# Fitting a nanobody to a LuxR-related regulator

How can a binder cover nonpolar side chains on a protein surface without stranding the charged groups beside them? Buried hydrocarbon is generally favorable, but a charge taken out of water needs a new partner. Our target, a LuxR C-terminal-related transcriptional regulator from Bacillaceae, poses this problem across helices and loops that mix both kinds of residue.

Target sequence: MKTFHDIENALRDYNWMVKEIQRLREELGIVNVSMTAKYGIESTLPKGNGTSNPVENEVISRERKQKTLNKFEKKVKFIEEHSVCIEDDRELTVLNCMLDGMSIVSISQHMGFSERKVYSIKDEIVNKMKKNAGNAEFAGIAG

Starting nanobody (VHH): QVQLQESGGGLVQAGGSLRLSCAASGNISNFFEMGWYRQAPGKEREFVAAITSDGITNYADSVKGRFTISRDNAKNTVYLQMNSLKPEDTAVYYCASILVGYWGQGTQVTVSS

Computed backbone of the complex, before any changes:
């Protein structure tokens, strides 16, 4: 999450990413949640001596799902950590609509703004989040 | 900055009930997963319950069937309803935003026999 486009894409994708996180957790059988485990989760899947394709394919499939889950959780964490810097009421409204999965067109209709105005507000949100993430990284705060 | 503040703790007889509340200064609808943790004296902090933005819940085995987590995004509040309390439930209870790692100050729950 380093560029304007990375943040912009994550905001657009937030709604379906949180749903996909839930689905992947169910498929992986993750039931007990620890904050320590969430931030440093390692797969404990056994490595068998067998060369059976069904067993080996299941291990590989679970590892892929775990990597995807970790990627989405990091993106969602980034949004939650840095969106708190957004305090302006119009920006908050646009942000919340985007996190609910609304398109720019739908947001413009909802707020009674032009699409151009909504894009401008979205760009300001992304710039503020990018700046906030950059300040946290410079000050030695993990982002 | 989001601040989390727990309330509703206290002294209760075994078998009793308490409802904990966690008020947030920000919009909790922006946090995918909220939860409750607890720490008894001399023990490590342990998971109690979690709830996602879509209302999917998860509980520690020791509290299943007795505790219920809920969230009210309109009130920016997360709740923990604790029924059939046991002395073993005695702890400081913490509210948390699980992914980002914001914590409340904690509220004491003491269950006497």
């Amino acid at each position: 999450m380093k560029t304007f486009h990375d943040i912009e894409n994550a905001l657009r994708d937030y709604n379906w990413m949180v749903k996909e996180i839930q689905r992947l957790r169910e498929e992986l059988g993750i039931v007990n949640v620890s904050m320590t485990a969430k931030y440093g989760i390692e797969s404990t899947l056994p490595k068998g001596n067998g060369t059976s394709n069904p067993v080996e394919n299941e291990v590989i499939s679970r590892e892929r799902k775990q990597k995807t889950l970790n990627k989405f959780e990091k993106k969602v964490k980034f949004i939650e950590e840095h969106s708190v810097c957004i305090e302006d009421d119009r920006e908050l409204t646009v942000l919340n609509c985007m996190l609910d999965g609304m398109s720019i067109v739908s947001i413009s209709q909802h707020m009674g703004f032009s699409e151009r105005k909504v894009y401008s507000i979205k760009d300001e949100i992304v710039n503020k989040m990018k700046k906030n993430a950059g300040n946290a990284e410079f000050a030695g705060i993990a982002g | 900055q989001v601040q989390l503040q727990e309330s509703g703790g206290g002294l209760v007889q075994a078998g009793g009930s308490l409802r904990l509340s966690c008020a947030a200064s920000g919009n909790i609808s922006n946090f995918f997963e909220m939860g409750w943790y607890r720490q008894a004296p001399g023990k490590e902090r342990e998971f109690v319950a979690a709830i996602t933005s879509d209302g999917i819940t998860n509980y520690a085995d020791s509290v299943k069937g007795r505790f219920t987590i809920s969230r009210d995004n309109a009130k920016n509040t997360v709740y923990l309803q604790m029924n059939s309390l046991k002395p073993e439930d005695t702890a400081v209870y913490y509210c948390a935003s699980i992914l980002v790692g914001y914590w409340g100050q904690g509220t004491q729950v003491t269950v006497s026999s």

All structures here are computer models, and all effects on binding are predicted from them rather than measured. Each candidate is built from and compared with the reference, the best design so far. Numbering runs sequentially along each chain, and substitutions are always in the binder, whose binding loops are CDR1, CDR2 and CDR3.

## Isoleucine 98 to valine, leucine 99 to phenylalanine, tyrosine 102 to arginine

With these CDR3 substitutions, the candidate scores far above the starting design and becomes the reference. Binder Leu99 lies against target Glu73 and Val76; the larger Phe99 also reaches target Ile21 and Glu80. Binder Val98 settles against target Val33 and forms a backbone hydrogen bond with target Thr36, while position 102 stays peripheral. The ring plausibly covers the helical surface better, but this comparison cannot divide the credit.

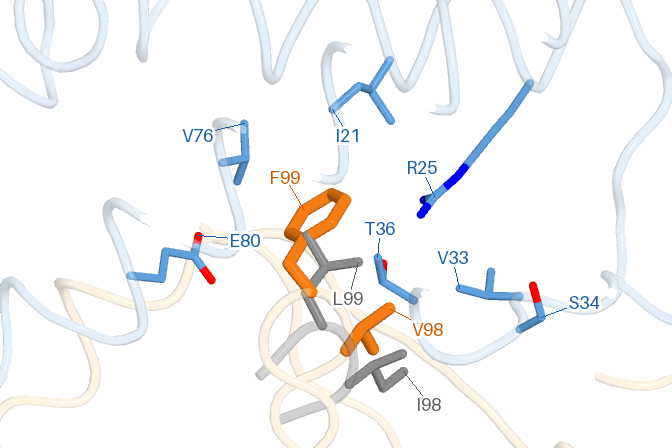
Leucine 99 to phenylalanine and isoleucine 98 to valine, with old side chains gray, new ones orange, and target residues, including Ile21, Val33 and Val76, blue. Only one of the repeated predictions is pictured each time, with dashes for its possible hydrogen bonds; only those that persist from model to model count as bonds in the text.

## Asparagine 27 to arginine, phenylalanine 32 to isoleucine, valine 98 to histidine

This candidate, altered in CDR1 and CDR3, scores far below the reference. It cannot be placed reliably, so only the old contacts offer clues. Binder Phe32 rests on target Val18 and Gln22, and binder Val98 on target Val33. Losing the aromatic ring or bringing polar histidine to a nonpolar contact could each be costly.

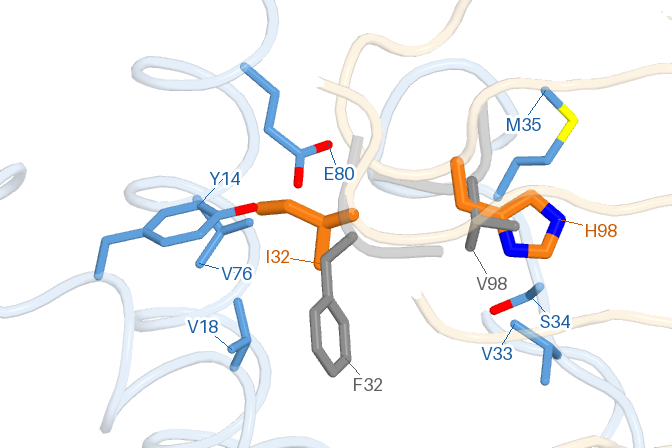
Phenylalanine 32 to isoleucine and valine 98 to histidine, overlaid on the reference pose near target Val18, Val33 and Glu80.

## Arginine 102 to asparagine

This single CDR3 substitution scores above the reference and is carried forward. Arginine only grazes target Met35, and asparagine has no lasting partner, so the contacts do not explain the gain.

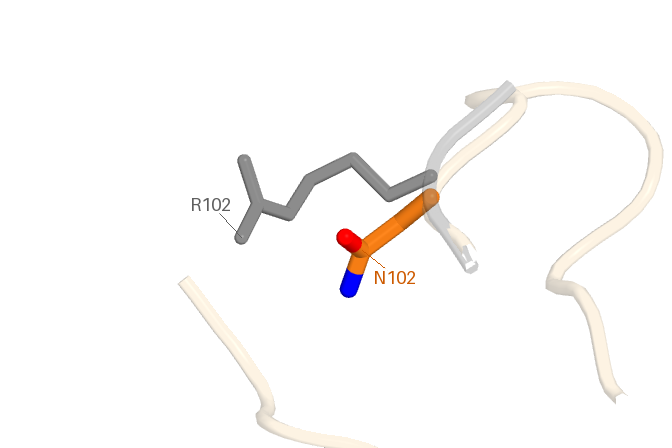
Arginine 102 to asparagine, with no target residue near enough to draw.

## Phenylalanine 31 to asparagine, asparagine 58 to aspartate, phenylalanine 99 to leucine

Changed in all three loops, the candidate scores below the reference. Binder Phe31 covers target Glu80 and Val84, whereas Asn31 only skims the surface. Binder Leu99 meets target Lys77 but gives up target Ile21, Arg25 and Glu80. Position 58 is marginal either way. Lost aromatic packing is a likely cause.

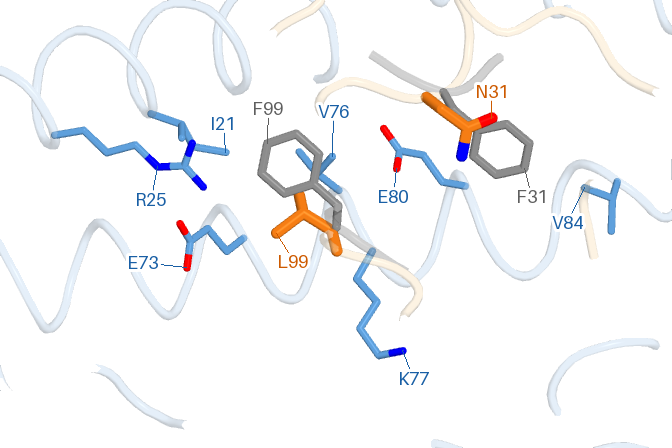
Phenylalanine 99 to leucine and phenylalanine 31 to asparagine, beside target Ile21, Glu80 and Val84.

## Isoleucine 28 to leucine, valine 100 to serine, asparagine 102 to tyrosine

The combination scores below the reference. Neither side chain at CDR1 position 28 engages steadily. In CDR3, Ser100 preserves valine's contacts with target Lys77, Glu80 and Glu81, and Tyr102 adds a hydrogen bond to the backbone of target Glu81. The contacts leave the decline unexplained, and an extra hydrogen bond is evidently no guarantee of progress.

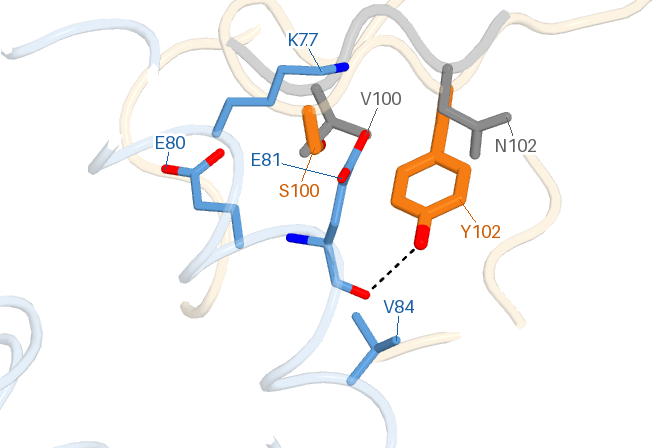
Valine 100 to serine and asparagine 102 to tyrosine, near target Lys77, Glu80 and Glu81.

## Serine 29 to phenylalanine, valine 98 to isoleucine, valine 100 to serine

Here the candidate scores about level with the reference, which stays. Binder Ile98 makes a backbone hydrogen bond with target Thr36, Ser100 loses the packing against target Glu80 and Glu81, and binder Phe29 finds no stable partner. Elsewhere CDR1 gains target Ser83, Ile86 and Leu92 but sheds packing on target Val18, Glu80 and Val84. Gains and losses may cancel.

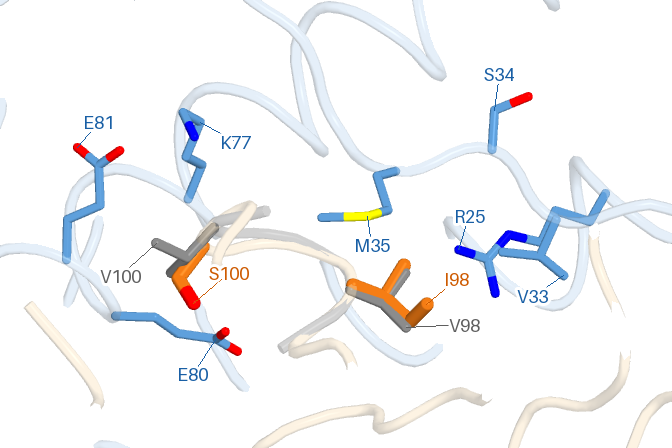
Valine 98 to isoleucine and valine 100 to serine, with target Val33, Lys77 and Glu81.

## Asparagine 30 to leucine, glutamate 33 to phenylalanine, phenylalanine 99 to glutamate

These CDR1 and CDR3 substitutions score far below the reference, and no dependable complex emerges. Binder Asn30 makes only light contacts, but replacing Glu33 removes a salt bridge to target Arg25 and a hydrogen bond to target Gln22. Binder Glu99 would also bring negative charge near target Glu73 and Glu80. Either charge change could be responsible.

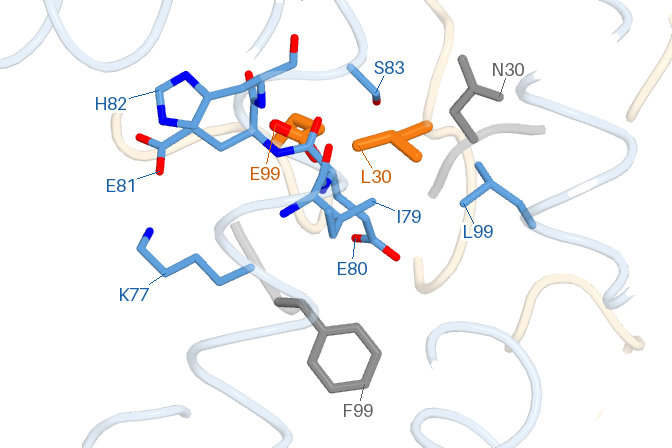
Phenylalanine 99 to glutamate and asparagine 30 to leucine, superimposed on the reference pose near target Lys77, Glu80 and Ser83.

## Phenylalanine 99 to valine

On its own, this CDR3 substitution scores far below the reference and leaves the binder's placement uncertain. Phenylalanine spans target Ile21, Arg25, Glu73, Val76 and Glu80, and even charged residues offer a ring hydrocarbon stems to lie against. Valine is nonpolar too, but probably too short to bridge them.

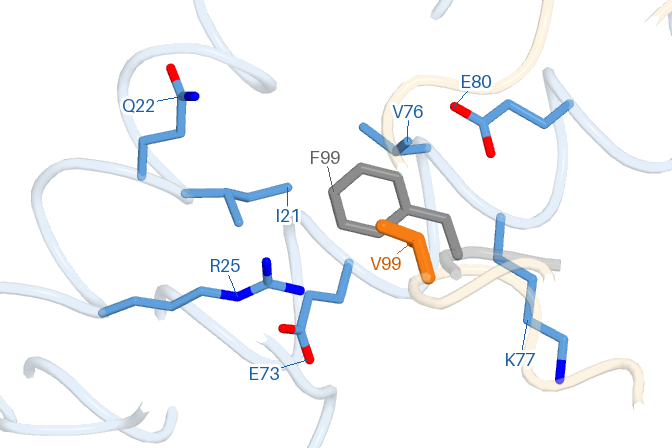
Phenylalanine 99 to valine among target Ile21, Arg25, Glu73, Val76 and Glu80.

## Valine 98 to isoleucine

The score is essentially unchanged, and the reference keeps valine. Both branched side chains lean from CDR3 onto target Val33, so the extra carbon seems to add little.

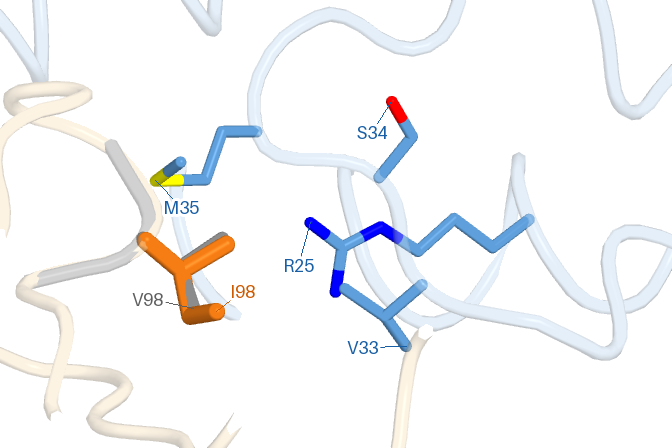
Valine 98 to isoleucine beside target Val33, Ser34 and Met35.

## Asparagine 58 to serine

This CDR2 candidate scores on a par with the reference and is not adopted. Asparagine brushes target Gln22 and Val31, while the shorter serine holds no consistent contact. Those glancing touches appear dispensable.

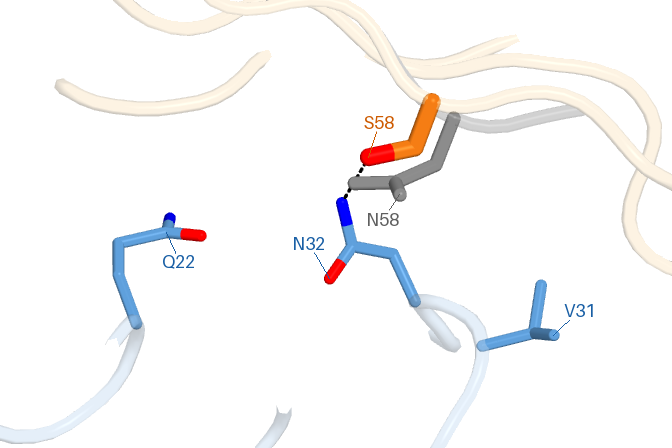
Asparagine 58 to serine near target Gln22, Val31 and Asn32.

## Serine 29 to histidine, phenylalanine 99 to tryptophan, valine 100 to tryptophan

The bulkier candidate scores far below the reference. In CDR1, His29 engages target Asn96 and Leu99, and in CDR3, Trp100 lies on target Glu81 and Val84. However, the binder shifts, its backbone hydrogen bond to target Lys77 disappears, and Trp99 retains only target Glu73. Adjacent tryptophans may be too large to seat CDR3 as before.

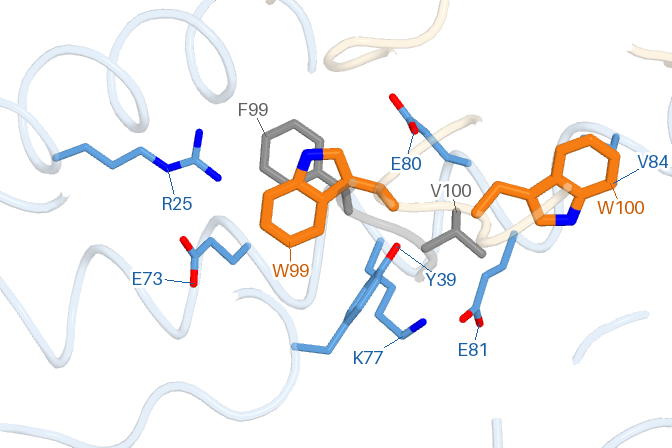
Phenylalanine 99 to tryptophan and valine 100 to tryptophan, with target Glu73, Lys77, Glu81 and Val84.

## Isoleucine 28 to leucine, serine 29 to valine, valine 98 to isoleucine

Together these score above the reference, and all three are carried forward. In CDR1, Leu28 nestles against target Leu92, Leu95 and Asn96, where isoleucine had no steady hold. Binder Val29 loses serine's faint touch on target Asn96, and binder Ile98 makes the backbone hydrogen bond with target Thr36. Binder Asn27 gains target Ile86 and Leu92, while Phe31 leaves target Glu80 and Val84 and hydrogen-bonds through its backbone to target Tyr14.

Leucine meeting leucines is an appealing explanation, especially as Ile98 alone is neutral. Yet Leu28 makes no such contact in the earlier candidate carrying it, so any benefit probably depends on its neighbors.

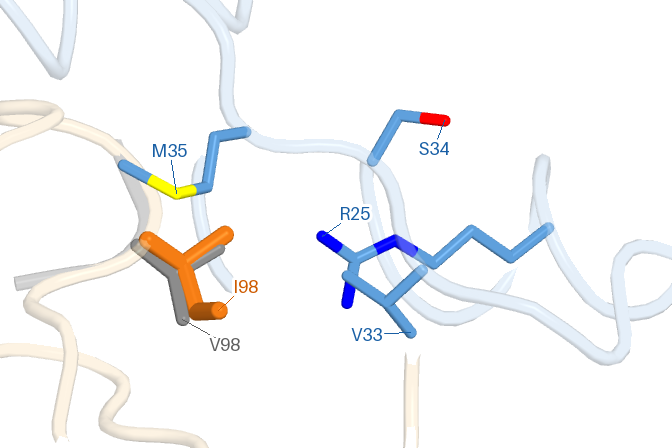
Valine 98 to isoleucine, with target Arg25, Val33, Ser34 and Met35.

## Tyrosine 59 to valine

Candidate and reference score about the same, so tyrosine stays. Either residue at this CDR2 position hardly reaches target Val31, suggesting that the ring contributes little to the interface.

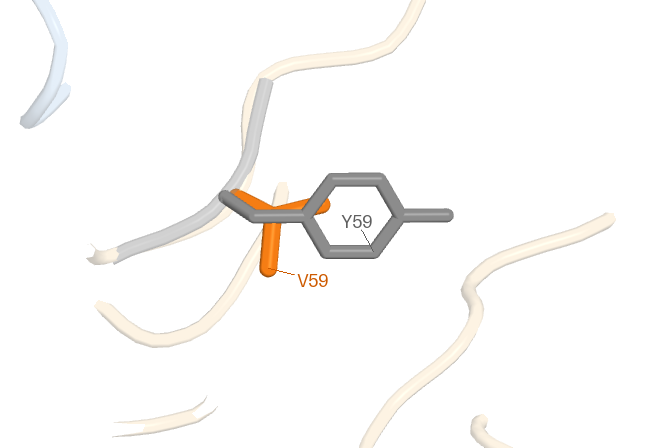
Tyrosine 59 to valine, with no target residue within drawing distance.

## Phenylalanine 32 to tyrosine, isoleucine 56 to glutamine, isoleucine 98 to glutamine

With a more polar residue in each loop, the candidate scores far below the reference and has no trustworthy pose. In the reference, binder Phe32 rests on target Glu80, Ile56 grazes target Gln22, and Ile98 covers target Val33. The new polar groups may lack partners to replace water, though no substitution can be singled out.

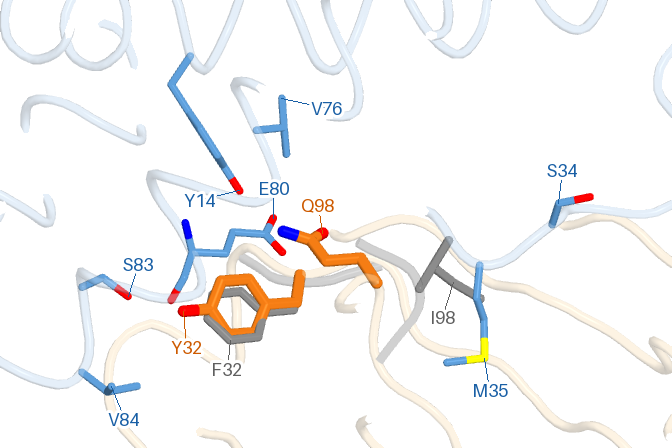
Isoleucine 98 to glutamine and phenylalanine 32 to tyrosine, placed on the reference pose near target Met35 and Glu80.

## Serine 97 to glutamate

This lone CDR3 substitution scores far below the reference. Serine sits lightly against target Met35, whereas glutamate forms a salt bridge with target Arg12 in a different pose. The original arrangement probably cannot accommodate a longer, charged side chain here.

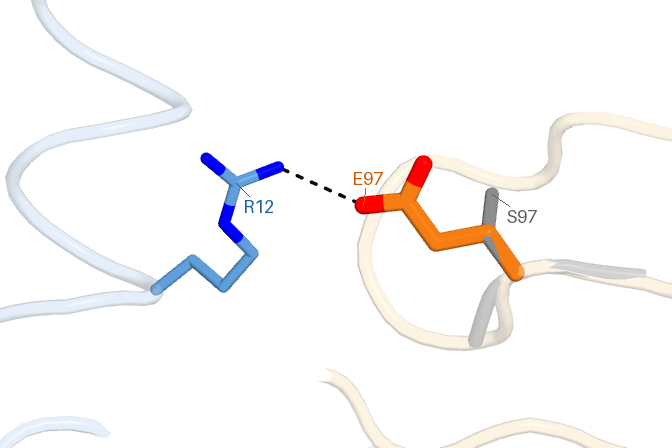
Serine 97 to glutamate beside target Arg12, with the reference binder overlaid on the new pose.

## Phenylalanine 31 to isoleucine, glutamate 33 to glycine, tyrosine 59 to phenylalanine

Altered in CDR1 and CDR2, the candidate scores far below the reference, with its position on the target unresolved. Binder Phe31 by now lies against target Tyr14, Asn96, Leu99 and Asp100, a surface isoleucine may cover poorly. Glycine cannot replace glutamate's bonds to target Gln22 and Arg25. These losses seem likelier causes than the change at peripheral position 59.

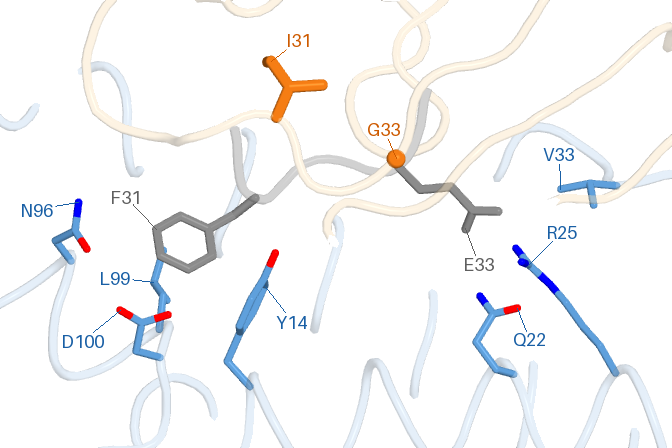
Phenylalanine 31 to isoleucine and glutamate 33 to glycine, overlaid on the reference pose with target Tyr14, Gln22, Arg25 and Asn96.

## The resulting design

The best design scores far above the start, with a confidently predicted interface. It carries isoleucine 28 to leucine, serine 29 to valine, leucine 99 to phenylalanine and tyrosine 102 to asparagine. Position 98 is back to isoleucine.

Final nanobody: QVQLQESGGGLVQAGGSLRLSCAASGNLVNFFEMGWYRQAPGKEREFVAAITSDGITNYADSVKGRFTISRDNAKNTVYLQMNSLKPEDTAVYYCASIFVGNWGQGTQVTVSS

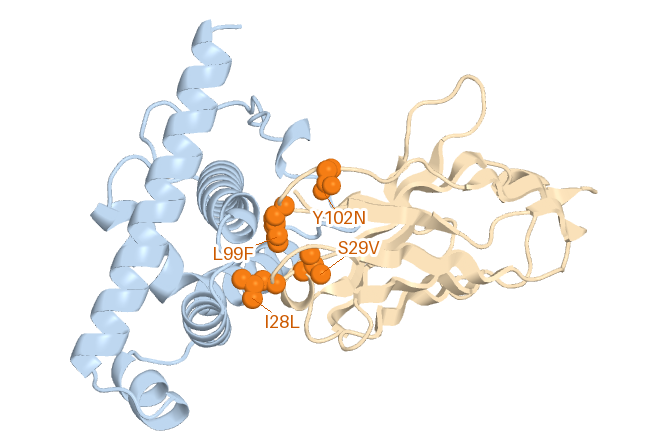
The final complex, with the target pale blue, the binder pale orange and side chains that differ from the start as orange spheres.

## What this target wants from a binder

The predictions favor phenylalanine at binder position 99, spanning target Ile21, Val76 and their charged neighbors. Around it, they favor small serine at 97, valine or isoleucine at 98 against target Val33, and valine at 100 with its backbone bonded to target Lys77. Binder framework residues Tyr37, Phe47 and Trp103, never varied here, cover the target loop from Asn32 to Met35.

In CDR1, where the evidence comes from combined substitutions, the models prefer leucine at 28 against the target's leucines, phenylalanines at 31 and 32, and glutamate at 33 paired with target Arg25. At position 102, asparagine is preferred to arginine, while 58 and 59 tolerate smaller residues.

For predicted affinity, avoid valine at 99 and glutamate at 97, each very costly alone. Be wary also of polar residues at 98, paired tryptophans at 99 and 100, and removing binder Glu33, all of which appear only in combinations that score far below their references.